Designing an antibody against sporulation protein YabP

The target is sporulation protein YabP from Bacillota: MNDDLANLGQNIILEDRSKLSISGVEQVDNFNENTISLGTVRGGITIKGEDLNISKLNLEDGNVIIDGTINSITYINKEATGGKGGGFLGKMFK

The starting antibody Fv, numbered sequentially along each chain, is: VH: EVQLVESGGGLVQPGGSLRLSCAASGYTISSYHIHWVRQAPGKGLEWIGGIRPSDGDTIFSPKFKGRFTISADTSKNTAYLQMNSLRAEDTAVYYCARATPSRGLDYWGQGTLVTVSS VL: DIQMTQSPSSLSASVGDRVTITCRASSSVRFSVFHWYQQKPGKAPKLLIYSFDTLASGVPSRFSGSRSGTDFTLTISSLQPEDFATYYCQQLDLNTGIVTFGQGTKVEIK

This is the structural model for those sequences.
């Protein structure tokens, strides 16, 4: 784990409403083609959209790239989501 | 330095059982997943299953329905693969590896050979 | 379950050649993560590229990974003598936790 990346702040870059890059990501809580929920160094983030897809997932660097039509990006100031998906990967870790 | 060392391989007759050990050092196994992967002579890699040592939860390839089990003893920093009802096609080098979803299998042991023959 | 088919199964190449290896997923991989491994004879596999395109520690920059739809490509831009090995792709299905390896691609010296 690289704690220095958590101290560099967070960037969110949305290209053409279709490619979303987020830094400072610590965990992926929920995901389906309409909703992706992330735990980040700056709080929880919920992404809503259509045909969502993960095209990069690197939790060692804290970088996630999401493709699809992005409808909203919402910060949540506390981690309110429980474990998701169930099973072996229900609690993802870095 | 992170290291994983497999042991317990050897010659076993068909129908027999064998328990392999995966001793980890340089990190605490409860912080990562551990997977077992085998490779028959001259063949490719075949995933067997994995364990989350922090709570003992396991997952298996559908191919290994009920013949193999995976466990861990966090106090010994060791994971285990129990193999039952062994067959000739189970002859392989058996690897354990440390894993996370985003990093894959980042450290592997050197493997232990299991030979199933009469 | 998602199956991974590597192509080619083997290839012969000269030092300095550009080498391309492809893994194709059998179905949609919307929520999968991909890795590549290198294995030399008599040795354990070694993580080469993780999370689609990130080089593992100590891996030279001549290696790169990419994705186009269900096709995942490993490229060696200028093959070196130490790169003769067998390469495996691996996917992780985030919904099921099931891991699948490709069947491997053997890269041999011409």

All structures and binding outcomes here are computational estimates, and none has been measured.

Which better describes the VH Ile51Met variant: a stronger binder than the starting template, or a weaker one? Prediction: neither, it binds about equally. In CDR-H2, the isoleucine only grazes target Phe88, and methionine makes no lasting contact, so little seems to be at stake. The template stays.

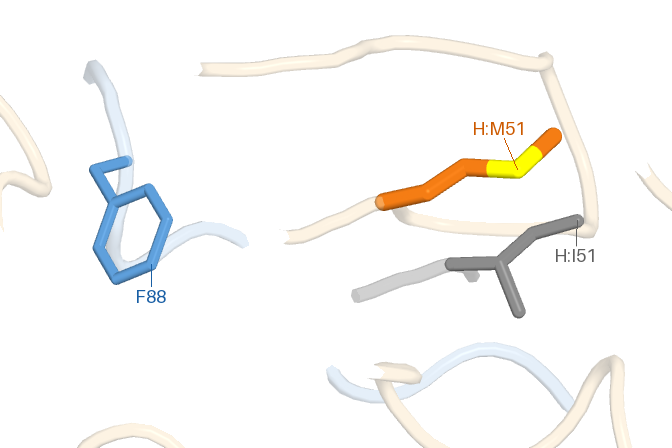
VH Ile51Met near target Phe88, with the old side chain gray, the new one orange and the target blue. Here and below, any dashes link polar atoms that lie close in one sampled model; the text follows the consensus of the predictions, so the two can differ.

What is the effect of VL Ser51Ile on binding? Prediction: negative. This CDR-L2 serine hydrogen-bonds to the backbone of target Leu57 and Asn58 and rests against Asn58. With isoleucine, no reliable pose emerges. A bulkier side chain without a hydroxyl probably fits poorly so close to the target backbone, and serine stays.

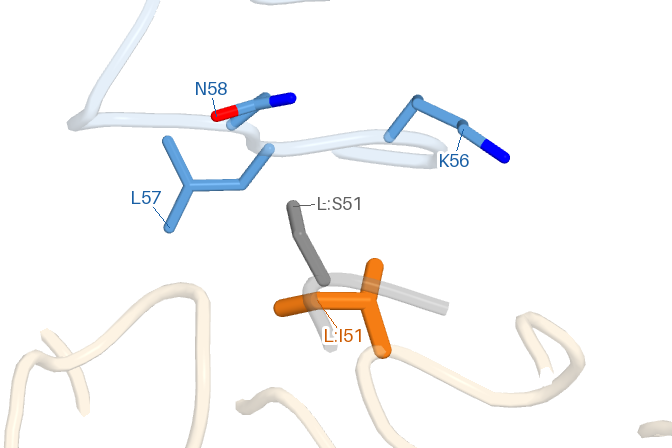
VL Ser51Ile with target Lys56, Leu57 and Asn58.

Does VH Arg103Gly reduce affinity for the target? Prediction: no, it raises it. The CDR-H3 arginine forms a salt bridge with target Glu60, while glycine has no lasting contact. The pose shifts, however: VH Thr100 now packs against Glu60 and hydrogen-bonds to it, and VH Pro101 moves from target Met92 to Leu59, which VH Ser102 releases. The rearrangement may be worth more than the salt bridge. This variant becomes the template.

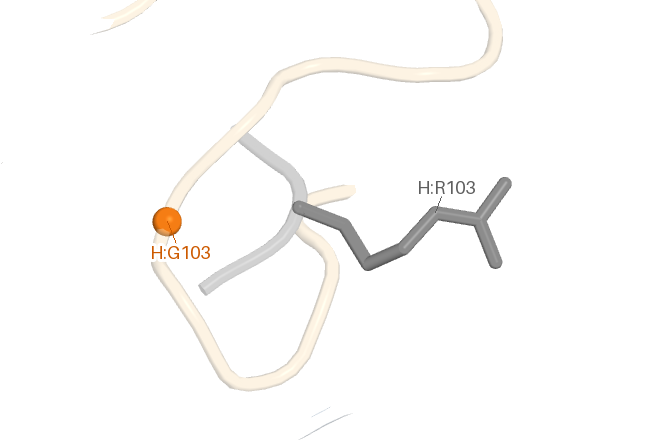
VH Arg103Gly, with the old binder laid onto the new pose and no target residue near enough to draw.

What should we expect VL Gly97Ala to do to binding strength? Prediction: probably nothing. Glycine in CDR-L3 brushes target Leu89, and alanine's methyl group packs against both Phe88 and Leu89. The extra contact brings no clear benefit, so glycine stays.

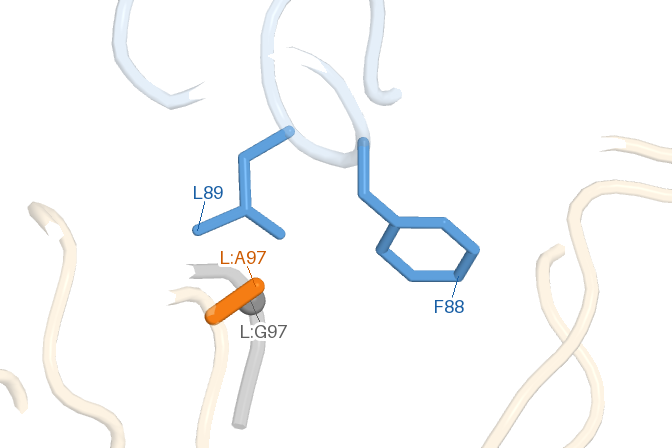
VL Gly97Ala with target Phe88 and Leu89.

Is VL Phe52Tyr likely to hurt the interaction? Prediction: no, it should help. In CDR-L2, phenylalanine lies against target Ser55 and Lys56, and tyrosine keeps only Lys56. Nearby, VL Phe31 gains packing and a backbone hydrogen bond with target Asn53, and VH Ser102 bonds to the backbone of target Leu57, while VL Arg30 loses its backbone bond with target Ile54. The new hydroxyl has no evident partner, so the benefit may be indirect. Tyrosine joins the template.

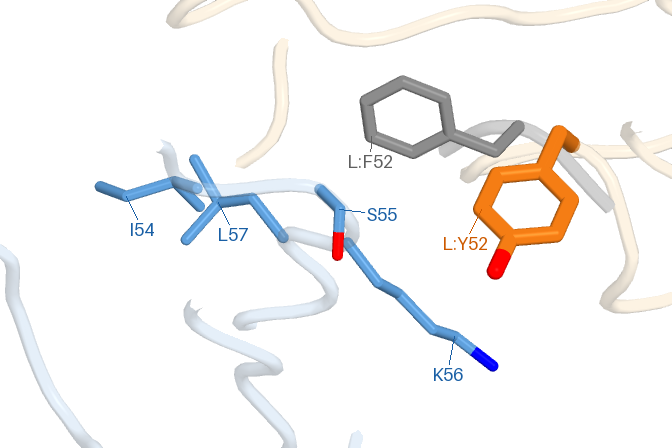
VL Phe52Tyr with target Ile54, Ser55, Lys56 and Leu57.

Is the variant with VH Pro101Lys and VL Leu94Met a stronger binder than the template, or a weaker one? Prediction: a stronger one. In CDR-H3, proline packs against target Leu59 and Glu60. Lysine keeps Leu59, reaches the backbone of target Glu26, and bonds to Glu60 through its own backbone, which unlike proline's has an NH to donate. In CDR-L3, methionine covers the same hydrophobic patch as leucine: target Phe31, Leu57 and Phe93. Neither substitution is tested alone, so the credit is shared and both enter the template.

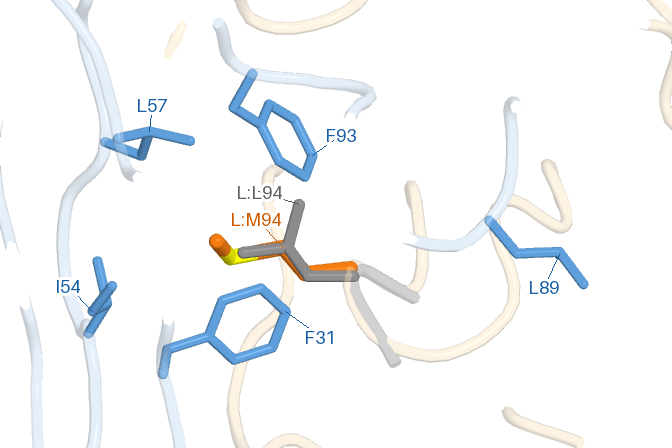
VL Leu94Met with target Phe31, Ile54, Leu57, Leu89 and Phe93.

How does VL Asn95Pro affect binding? Prediction: neutral. The CDR-L3 asparagine skims target Phe31 and Leu89, whereas proline packs against Phe31. VH His33 gains contact with Leu89, but VH Arg52 loses its hydrogen bond to the backbone of target Gly86. These changes may offset each other, and the template stands.

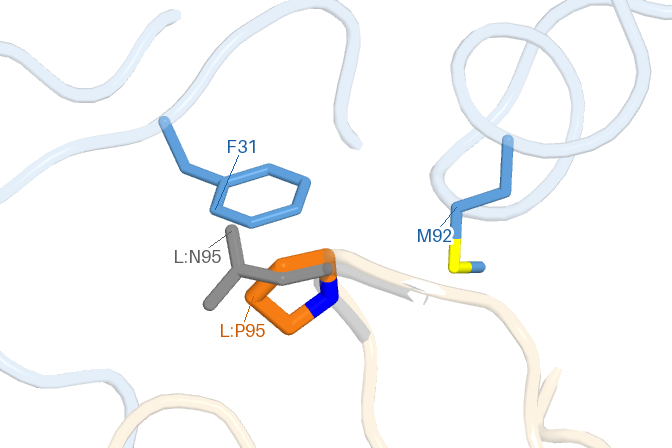
VL Asn95Pro with target Phe31 and Met92.

Does VL Tyr50Val lower affinity? Prediction: no, it leaves it about as is. This framework tyrosine packs against target Asn58 and Glu60 and hydrogen-bonds to Asp61. Valine hardly reaches the target, and VL Thr54 also loses its bond to Asn58. These contacts appear dispensable, but removing them gains nothing, so tyrosine stays.

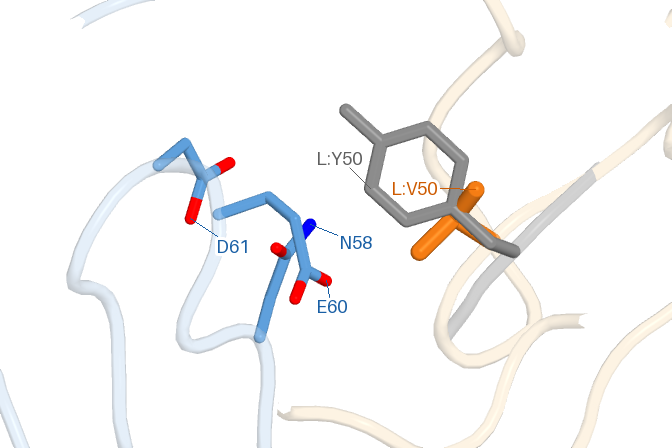
VL Tyr50Val with target Asn58, Glu60 and Asp61.

What would VH Ile51Gln do to binding strength, if anything? Prediction: probably nothing. Like isoleucine, glutamine only brushes target Phe88. Polar and hydrophobic side chains seem interchangeable this far from the target, and the template is unchanged.

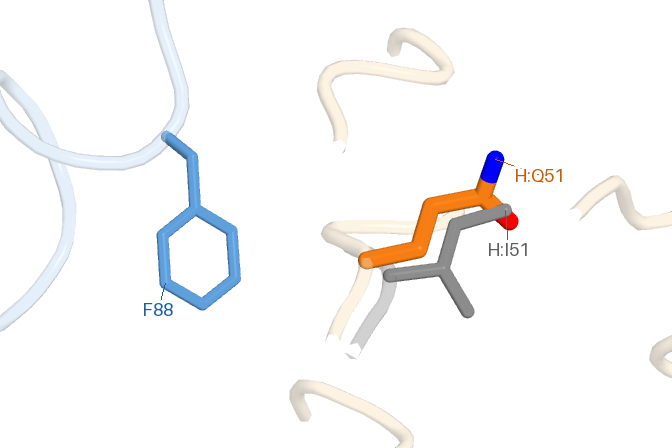
VH Ile51Gln near target Phe88.

Are VH Gly103Arg and VL Tyr50Val together likely to hurt the interaction? Prediction: no, it probably stays the same. Where glycine has no lasting contact, the restored arginine lies against target Met92 and Phe93 instead of pairing with Glu60. Valine again gives up tyrosine's hold on target Asn58, Glu60 and Asp61. The earlier gain from glycine therefore seems to depend on the surrounding sequence and pose. Neither substitution is kept.

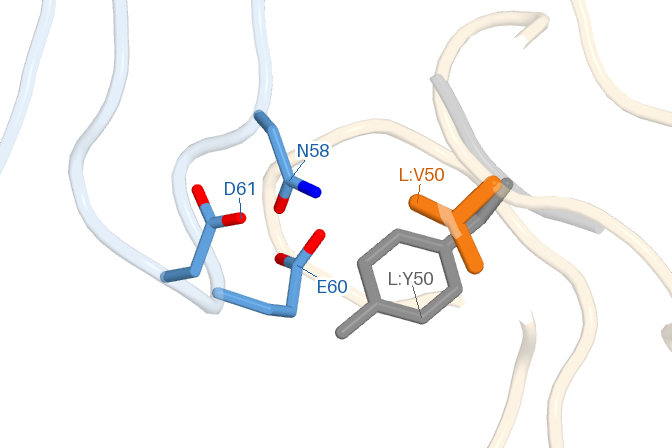
VL Tyr50Val, from the paired variant, with target Asn58, Glu60 and Asp61.

Is the VL Thr54Gln variant a stronger binder or a weaker one? Prediction: neither, it is about equivalent. The CDR-L2 threonine hydrogen-bonds to target Asn58, while the longer glutamine rests on Lys56. Elsewhere, VH Asp55 gains a salt bridge with target Lys91. The exchange looks even, and threonine stays.

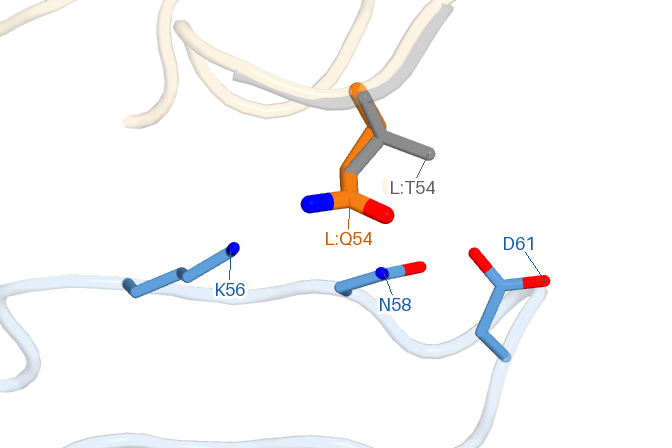
VL Thr54Gln with target Lys56, Asn58 and Asp61.

What is the effect of VH Ile59Val on binding? Prediction: neutral. This CDR-H2 isoleucine packs against target Phe88 and Leu89. Valine, one carbon shorter, keeps only Phe88, and VH Arg52 lets go of target Gly86. Covering Phe88 may be enough here. The template keeps isoleucine.

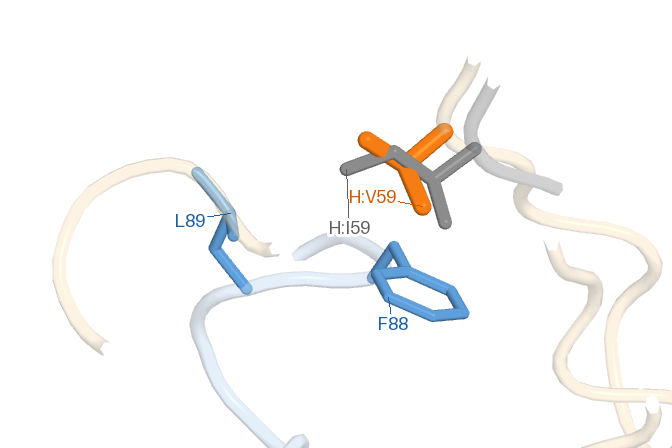
VH Ile59Val with target Phe88 and Leu89.

Do VH Ser102Thr and VL Asp53Glu together reduce affinity? Prediction: yes, by a large margin. In CDR-H3, threonine keeps serine's hydrogen bonds to target Leu59 and Glu60 and adds packing on Leu57. In CDR-L2, glutamate keeps aspartate's salt bridge with target Lys56. Elsewhere, VL Phe31 loses its backbone bond to target Asn53, VL Tyr50 leaves Asn58, and VL Arg30 regains its bond with Ile54. Added bulk may nudge the loops, but the contacts do not explain so large a drop or single out either substitution. Both are discarded.

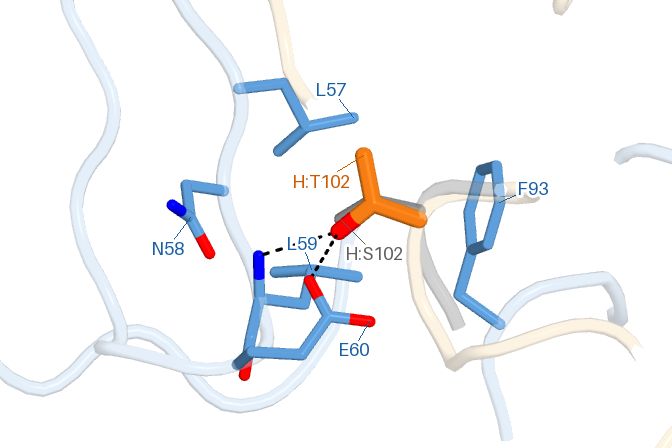
VH Ser102Thr with target Leu57, Asn58, Leu59, Glu60 and Phe93.

What should VL Tyr50Val combined with VL Asn95Pro do to binding strength? Prediction: probably nothing. Valine again loses tyrosine's contacts around target Asn58, Glu60 and Asp61, and proline again firms up asparagine's light touch on target Phe31. The pair behaves as each does alone, and the template stands.

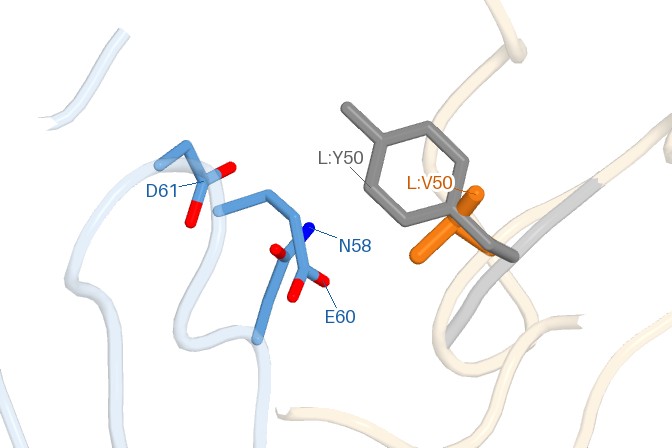
VL Tyr50Val, from this pair, with target Asn58, Glu60 and Asp61.

Is VL Asn95Met likely to hurt the interaction? Prediction: no, it probably stays the same. Methionine packs against target Phe31, which asparagine only skims. As with proline, more hydrophobic contact here brings no clear gain, so asparagine stays.

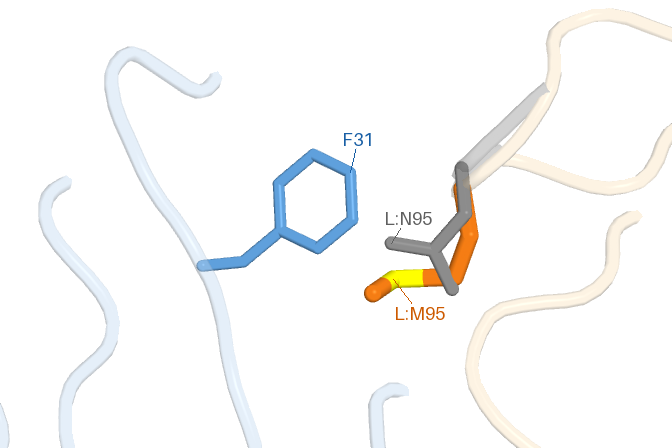
VL Asn95Met with target Phe31.

Which better describes the variant with VH Gly50Thr and VL Met94Val: stronger or weaker? Prediction: much weaker. In CDR-H2, threonine packs against target Phe88, which glycine only grazes. Valine keeps target Phe31 but loses methionine's reach to Leu57 and Phe93, instead touching Leu89 and forming a backbone bond with Phe88. VL Phe31 also loses target Asn53, while VL Arg30 bonds to Ile54 again. Crowding at Phe88 or a poorly filled hydrophobic patch could be responsible, and this trial cannot separate them. Neither substitution is kept.

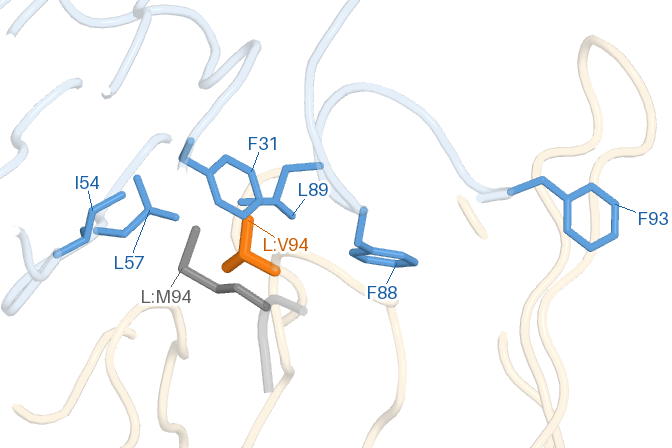
VL Met94Val with target Phe31, Leu57, Phe88, Leu89 and Phe93.

What does VL Tyr52Phe do to binding? Prediction: negative. Phenylalanine adds target Ser55 to tyrosine's contact with Lys56, but VL Phe31 loses its backbone bond to target Asn53 and VL Arg30 returns to Ile54. This mirrors the earlier substitution and suggests that tyrosine helps position the neighboring CDR-L1. Tyrosine stays.

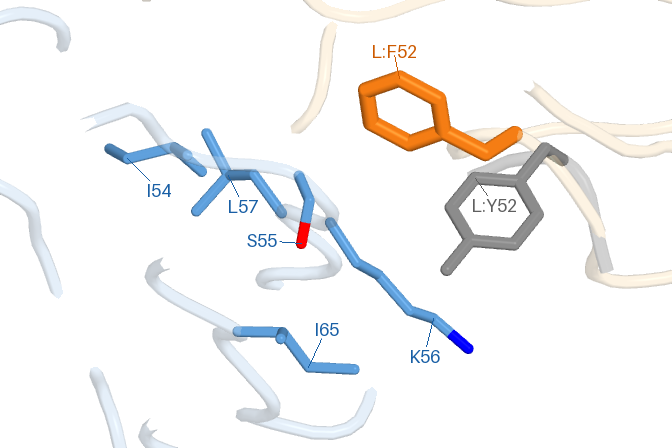
VL Tyr52Phe with target Ile54, Ser55, Lys56, Leu57 and Ile65.

Do VL Ser51Arg and VL Asp53Ile together lower affinity? Prediction: yes, sharply. In the template, serine bonds to the backbone of target Leu57 and aspartate pairs with Lys56. The variant has no dependable pose. Arginine is probably too large for the serine's place, and isoleucine cannot form a salt bridge, though their separate effects are unknown. Both are discarded.

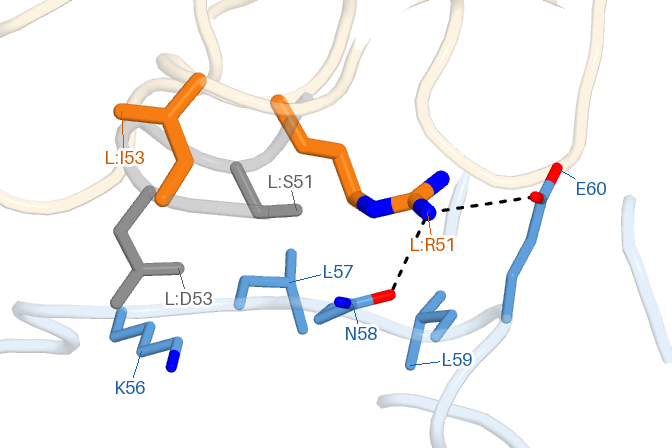
VL Ser51Arg and VL Asp53Ile with target Lys56, Leu57, Asn58, Leu59 and Glu60.

The best design overall carries VH Pro101Lys, VH Arg103Gly, VL Phe52Tyr and VL Leu94Met. Its interface is modelled with confidence, and it is predicted to bind far better than the starting antibody.

Its sequence is: VH: EVQLVESGGGLVQPGGSLRLSCAASGYTISSYHIHWVRQAPGKGLEWIGGIRPSDGDTIFSPKFKGRFTISADTSKNTAYLQMNSLRAEDTAVYYCARATKSGGLDYWGQGTLVTVSS VL: DIQMTQSPSSLSASVGDRVTITCRASSSVRFSVFHWYQQKPGKAPKLLIYSYDTLASGVPSRFSGSRSGTDFTLTISSLQPEDFATYYCQQLDMNTGIVTFGQGTKVEIK

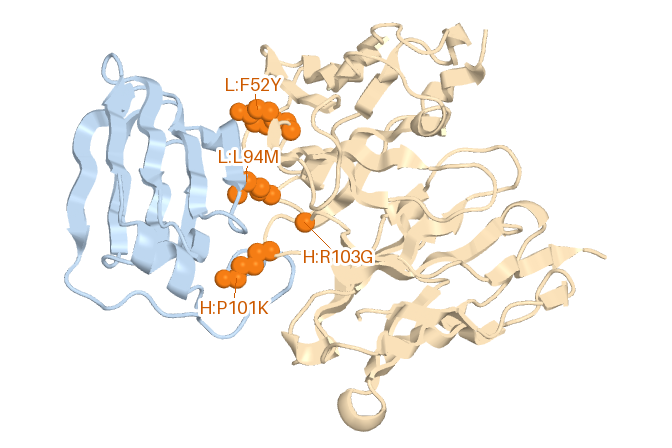
The final complex, with the target pale blue, the binder pale orange and the side chains that differ from the start as orange spheres.

The predictions favor a binder that follows the target closely from Asn53 to Glu60. That means a small hydroxyl side chain at VL 51 for the Leu57 backbone, tyrosine at VL 52 and aspartate at VL 53 against Lys56, and the VL Phe31 backbone bonded to Asn53. In CDR-H3, they favor the polar run of VH Thr100, Lys101 and Ser102 around target Leu59 and Glu60.

The hydrophobic contacts come from VL Phe31 and a long nonpolar side chain at VL 94, both against target Phe31, with VL 94 also reaching Leu57 and Phe93. VH His33, Arg52 and Ile59 cover target Phe88. VH 51 and 59 and VL 50, 54, 95 and 97 tolerate the substitutions tried, without predicted gain, and glycine's advantage at VH 103 depends on context.

The predictions argue against bulk at VL 51 and against removing the hydroxyl at VL 52. They also disfavor VH Ser102Thr with VL Asp53Glu, and VH Gly50Thr with VL Met94Val, although that evidence applies only to the pairs.